Student: Which surface does the binder cover? The target is a replication protein A 70 kDa DNA-binding subunit-like protein from Amniota: MQGENNLKPVLQVINIRAIATGNGPSRYRVLMSDGVNTLSSFMLATQLNSLIEEERLSAHCICQVNRYIVNSLKDGRRVIILMDLDVLKTADVVGANIGNPVPYNEGKGLPTDNRIV

The starting design is an 80-residue minibinder: SADIEEEFERLMRKYRRDYERIAERTGTVNEFLKRIQSYAERNFSGEDRRAFERAFFFYLDYMVEFYDRMQRLRRRRRNQ

Computed backbone of the complex, before any changes:
């Protein structure tokens, strides 16, 4: 599902994983949850790395996604680049995963009504 | 591996004018990214094709920043 132009979804960070990509800034994949599903196709724009370095963006925190880019590759993979985030509640305030989210089942042709909002 | 950012930067230097031409012909960043991917698929060979496939996925934010800069430059030219 492509992201929508005007939506600014509120999501919880479940896990952040550094990826080795070169000698430049670190790259991070982010697993996020809407309370029902988790989706691992997010990647943090390097301009937002300071949120991690300043310990504002970490597992459990709640953030609002103000800008993101969805790119669909020819092989069917999707990546969502998080370009602008606001941390609404820090990890120590939230303390746990909200709900009981399960991985989004992206089996070919299996649509769900759960939105990444 | 450790050189994916360098692969991205090499392709950016080599194909800058082509990327600029594509950016000038597109109205949205999503259209631009799609056109860049199609351009590379049709025009990059061997080593450049493999480098693009590794690097593009990880550096979409840099491509977005490039597009945004190009659009700011186009706006300034209209205001002159």
């Amino acid at each position: 599902m492509q992201g929508e132009n005007n939506l600014k979804p509120v999501l919880q960070v479940i896990n952040i994983r550094a990826i080795a990509t070169g000698n430049g800034p670190s790259r991070y994949r982010v697993l996020m949850s809407d309370g029902v599903n988790t989706l691992s196709s997010f990647m943090l724009a390097t301009q937002l790395n300071s949120l991690i370095e300043e310990e504002r963006l970490s597992a459990h925190c709640i953030c609002q996604v103000n800008r993101y880019i969805v790119n669909s590759l020819k092989d069917g993979r999707r990546v969502i680049i998080l370009m602008d985030l606001d941390v609404l509640k820090t990890a120590d305030v939230v303390g746990a995963n909200i709900g009981n989210p399960v991985p989004y089942n992206e089996g070919k042709g299996l649509p769900t009504d759960n939105r990444i909002v | 591996s450790a050189d994916i950012e360098e692969e991205f930067e090499r392709l950016m230097r080599k194909y800058r004018r082509d990327y600029e031409r594509i950016a000038e012909r597109t109205g949205t960043v999503n259209e631009f990214l799609k056109r860049i991917q199609s351009y590379a698929e049709r025009n990059f060979s061997g080593e450049d094709r493999r480098a693009f496939e590794r690097a593009f996925f990880f550096y979409l934010d840099y491509m977005v920043e490039f597009y945004d800069r190009m659009q700011r430059l186009r706006r300034r030219r209209r205001n002159q």

Tutor: It covers a face of strands and loops, with the target's hydrophobic Met43, Ile69, Val79, Ile81 and Met83 bordered by Arg27, Arg67 and Lys74. Every structure and outcome here is computed, not measured. Each mutant is compared with the parent, the best design so far.

Student: What happens with the binder's Ala2 to Asn, Asp61 to Gln and Val64 to Tyr?

Tutor: The mutant comes out far behind in the prediction, with no reliable placement. Ala2 had no steady contact, but Asp61 paired with target Arg27, and Val64 nestled against target Ile69 and Met83. Lost charge or added bulk could be responsible.

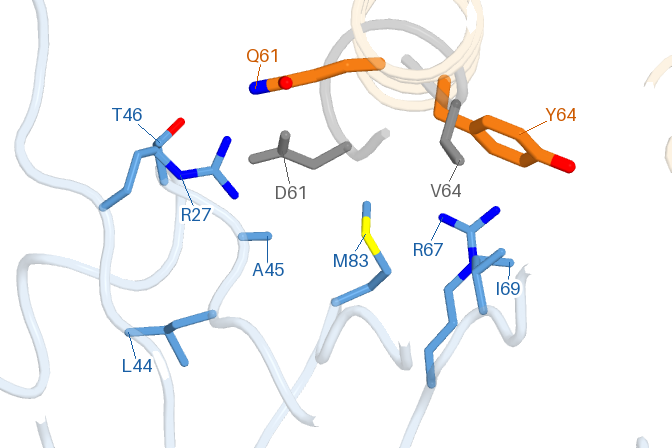
Asp61 to Gln and Val64 to Tyr overlaid on the parent's pose near target Arg27, Ile69 and Met83, with old side chains gray, new ones orange and target residues blue. Dashes in these pictures mark polar contacts in a single prediction; the description keeps to bonds found in a majority of the models.

Student: And Glu5 to Asp, Tyr59 to Phe and Leu60 to Ala?

Tutor: That comes out behind, despite new hydrogen bonds elsewhere. Asp5 still bonds to target Gly24's backbone, but Phe59 lacks the hydroxyl that reached target Thr21, and little Ala60 loses target Ile81. Their effects can't be separated here.

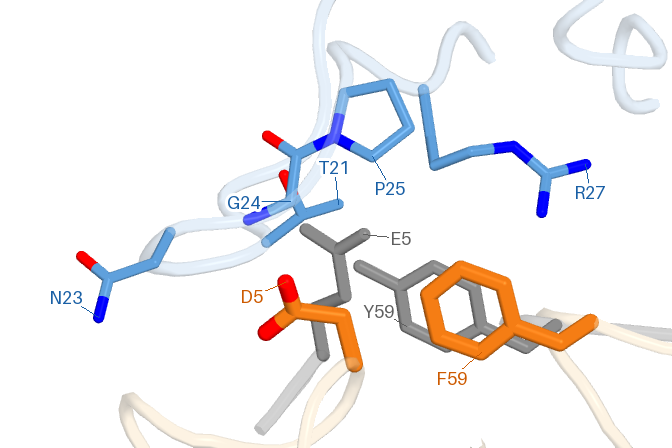
Glu5 to Asp and Tyr59 to Phe near target Thr21, Gly24 and Arg27.

Student: What about Phe57 to Val, in helix 3?

Tutor: It comes out far ahead in the prediction and becomes the parent. Valine gives up target Met43 but keeps Leu73 and Val79, while binder Gln37 gains a hydrogen bond to target Asn71. Perhaps the smaller side chain lets the helices settle better.

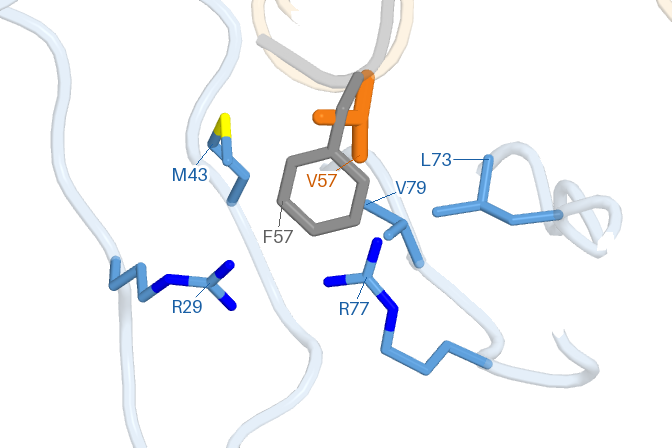
Phe57 to Val beside target Met43, Leu73 and Val79.

Student: Lys34 to Gln, in helix 2?

Tutor: The prediction puts it ahead, so Gln34 stays too. Lysine had no steady partner; glutamine's amide hydrogen-bonds to target Asn71 and the backbone of Ser72. Binder Val29, Asn30 and Leu33 also engage that strand, apparently outweighing a lost salt bridge between binder Glu53 and target Lys74.

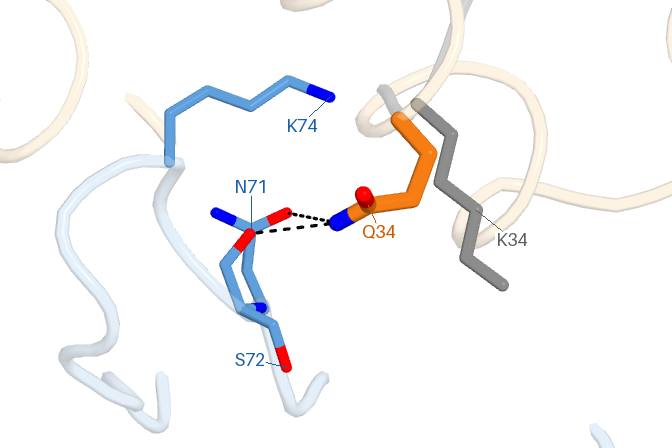
Lys34 to Gln beside target Asn71 and Ser72.

Student: Glu5 to Asp, Asn30 to Glu and Glu65 to Arg?

Tutor: This one falls far behind, without a dependable pose. In the parent, these positions meet the target's Thr21 and Gly24, Val70, and Met83, respectively. Glutamate cannot donate a hydrogen bond to Val70's backbone as asparagine can, but no swap is isolated.

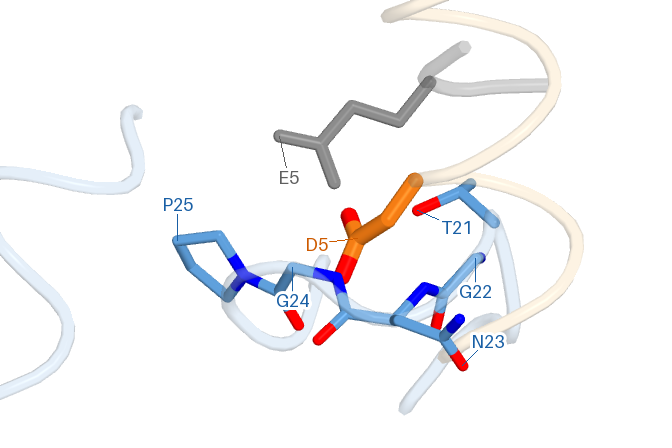
Glu5 to Asp overlaid on the parent's pose by target Thr21 and Gly24.

Student: Ile4 to Tyr, Ser38 to Asp and Glu65 to Arg?

Tutor: Together they come out ahead, and all three enter the parent. Tyr4 keeps isoleucine's packing and backbone bond with target Thr21. Asp38 turns a hydrogen bond with target Lys74 into a salt bridge, and binder Glu41 adds another. Arg65 trades target Met83 for a hydrogen bond to Gln47. Charge pairing plausibly helps, though the credit belongs to the set.

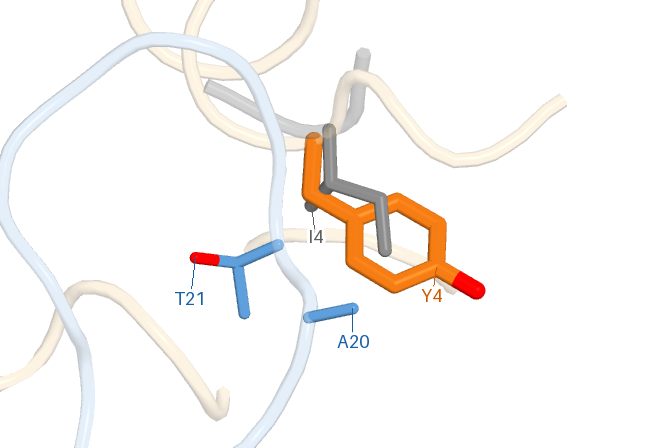
Ile4 to Tyr beside target Ala20 and Thr21.

Student: Tyr4 to Leu?

Tutor: The prediction is about level, so the parent stays. Leucine makes the same contacts with target Thr21, suggesting the ring is unnecessary. Binder Asn30 loses target Gly3 without evident cost.

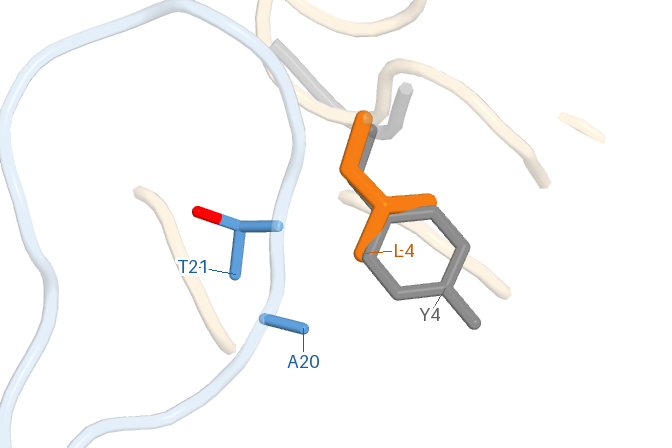
Tyr4 to Leu beside target Ala20 and Thr21.

Student: Asp68 to Gln?

Tutor: It comes out behind. Aspartate formed a salt bridge with target Arg67, which neutral glutamine only grazes, and binder Val29 loses target Ile69. Negative charge seems useful here.

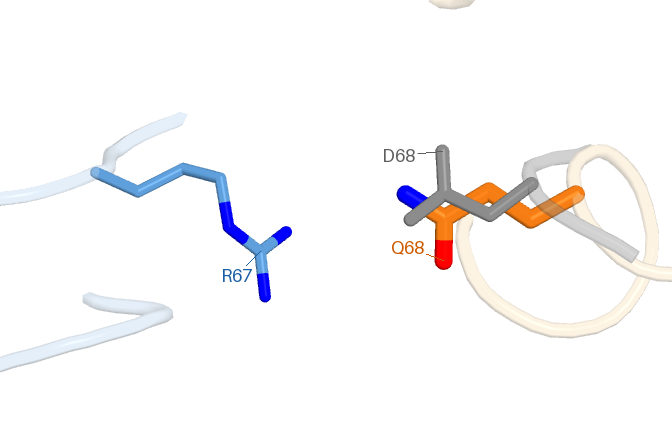
Asp68 to Gln facing target Arg67.

Student: Asn30 to His?

Tutor: Little changes in the prediction, and Asn30 stays. Histidine drops the hydrogen bonds to the backbones of target Gly3 and Val70, merely brushing the latter, so those bonds appear dispensable.

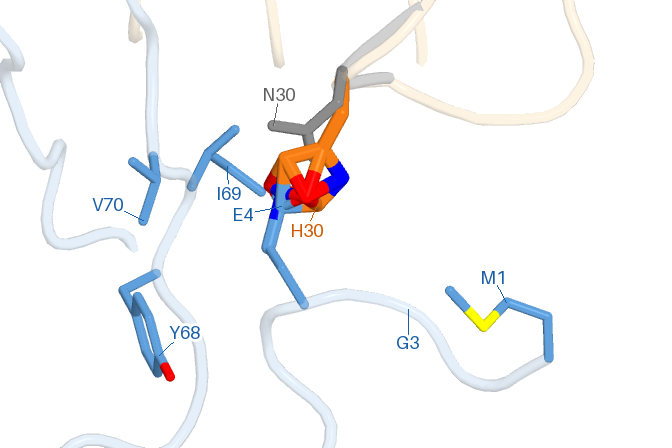
Asn30 to His near target Gly3 and Val70.

Student: Asp3 to Thr, Gln37 to Met and Asp61 to Asn?

Tutor: The mutant lands far behind, in a different pose. Position 3 loses only faint contacts. Met37 cannot reproduce glutamine's hydrogen bonds to target Asn71 and Ser72. Asn61, now uncharged, leaves target Arg27 and Thr46 for Tyr104 and Glu106. Either polar anchor may have been holding the original pose.

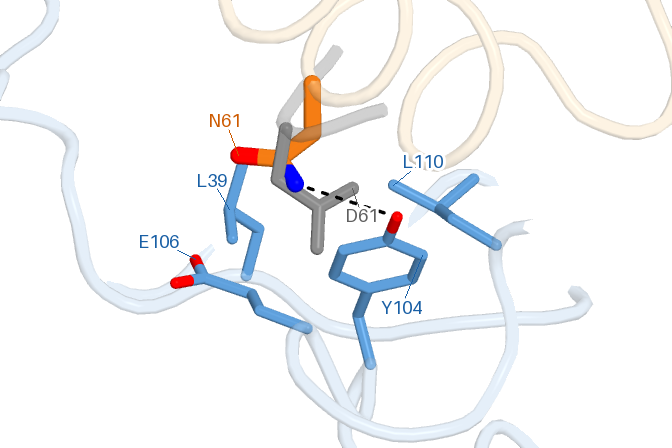
Asp61 to Asn near target Tyr104 and Glu106, with the old binder laid onto the new pose.

Student: Tyr4 to Leu, Asn30 to Gln and Tyr59 to Phe?

Tutor: They finish even with the parent and aren't kept. Leu4 holds target Thr21, Gln30 exchanges its hydrogen bonds for packing against target Ile69, and Phe59 rests on target Arg27 without bonding to Thr21. That hydroxyl looks optional, shifting suspicion for the earlier Phe59 mutant toward Ala60 or Asp5.

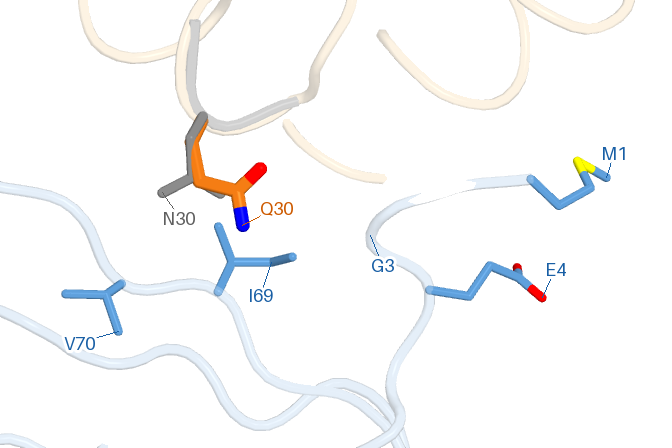
Asn30 to Gln near target Gly3, Ile69 and Val70.

Student: Leu33 to Tyr?

Tutor: This single swap comes out far behind, leaving the placement uncertain. Leucine lay against target Asn71, where a large, rigid ring probably has no room.

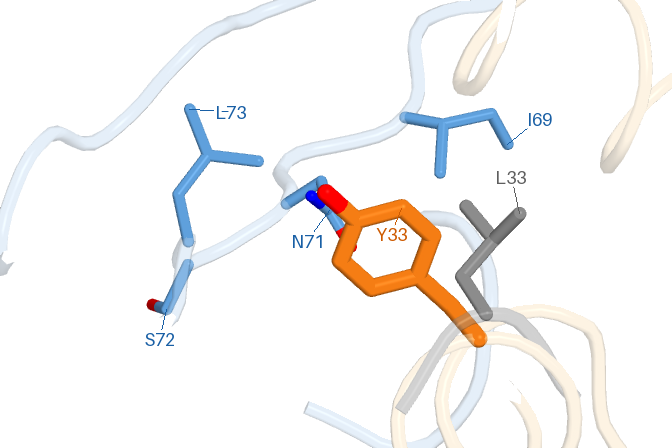
Leu33 to Tyr overlaid on the parent's pose near target Ile69 and Asn71.

Student: Glu5 to Gln, Leu33 to Arg and Asp38 to Lys?

Tutor: The prediction puts them far behind, with no trustworthy pose. Arg33 brings length and charge to leucine's spot on target Asn71, and Lys38 could repel target Lys74, aspartate's former partner. Gln5 removes a charge by the target's Gly24 loop. Any might contribute.

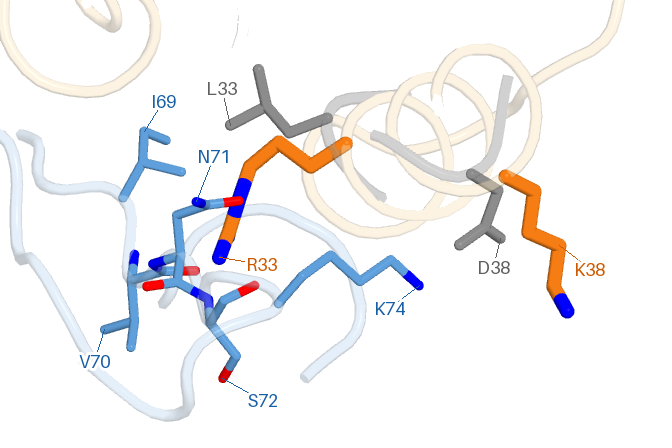
Leu33 to Arg and Asp38 to Lys overlaid on the parent's pose near target Asn71 and Lys74.

Student: Leu33 to Met, Phe58 to Tyr and Arg65 to Asn?

Tutor: It's roughly a tie, so the parent stands. Flexible Met33 touches target Asn71 more lightly than leucine, Tyr58 preserves the ring's packing on target Ile19, Thr21 and Met43, and Asn65 still bonds to target Gln47. Position 65 apparently needs no positive charge.

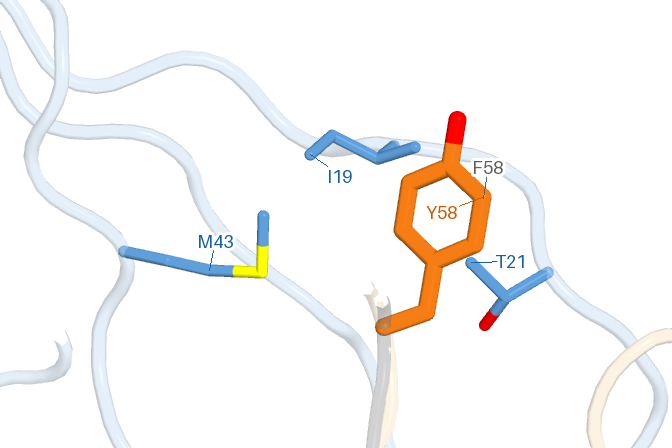
Phe58 to Tyr against target Ile19, Thr21 and Met43.

Student: Asp3 to Lys?

Tutor: It comes out neither ahead nor behind, and Asp3 stays. Both side chains only skim the target's Thr21 loop, which may explain why reversing the charge matters so little.

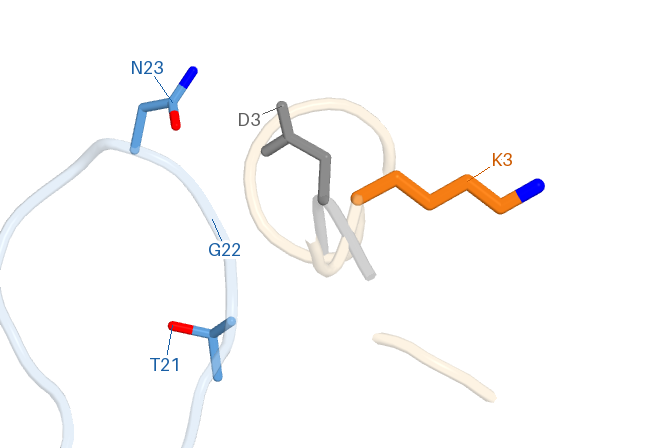
Asp3 to Lys near target Thr21, Gly22 and Asn23.

Student: Val29 to Thr, Gln34 to Tyr and Glu41 to Tyr?

Tutor: These come out behind in the prediction. Thr29 keeps target Ile69, but neither tyrosine finds a steady partner. Gln34's bonds to target Asn71 and Ser72 disappear, as does Glu41's salt bridge with target Lys74, and these losses are the likely cost.

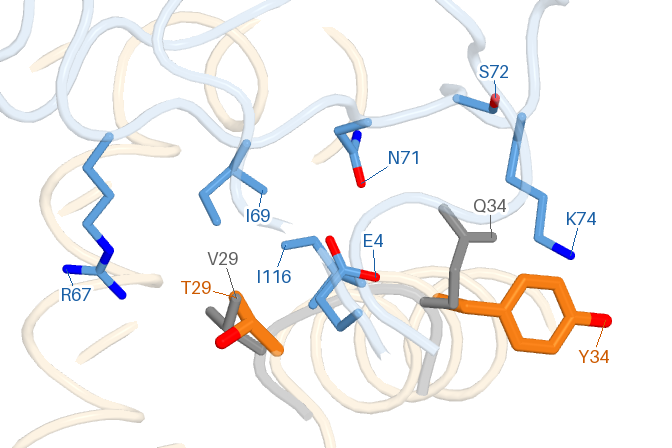
Val29 to Thr and Gln34 to Tyr near target Ile69, Asn71 and Ser72.

Student: Which design is best overall?

Tutor: The one carrying Tyr4, Gln34, Asp38, Val57 and Arg65. It comes out far ahead of the start, with a confidently predicted interface: SADYEEEFERLMRKYRRDYERIAERTGTVNEFLQRIQDYAERNFSGEDRRAFERAFVFYLDYMVRFYDRMQRLRRRRRNQ

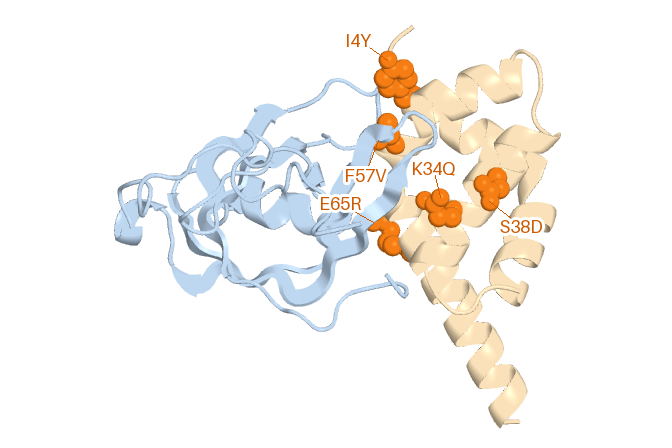
The final complex, with the target pale blue, the binder pale orange and side chains differing from the start as orange spheres.

Student: So what does this target want from a binder?

Tutor: The predictions favor compact hydrophobic packing by helix 3: valine rather than phenylalanine at 57, against target Leu73 and Val79. Around it, the best design retains an aromatic ring at 58, Leu60 and Val64. On helix 2, they favor glutamine at 34, and probably 37, to bond with target Asn71 and Ser72, and leucine or methionine at 33.

They also favor acids facing the target's basic residues: Asp68 for Arg67 and, judging only from combined swaps, Asp61 for Arg27 and Asp38 and Glu41 for Lys74. Binder positions 3, 4, 30, 59 and 65 accept some variation. The things to avoid are a bulky ring at 33 or 57 and neutralizing or reversing those acids.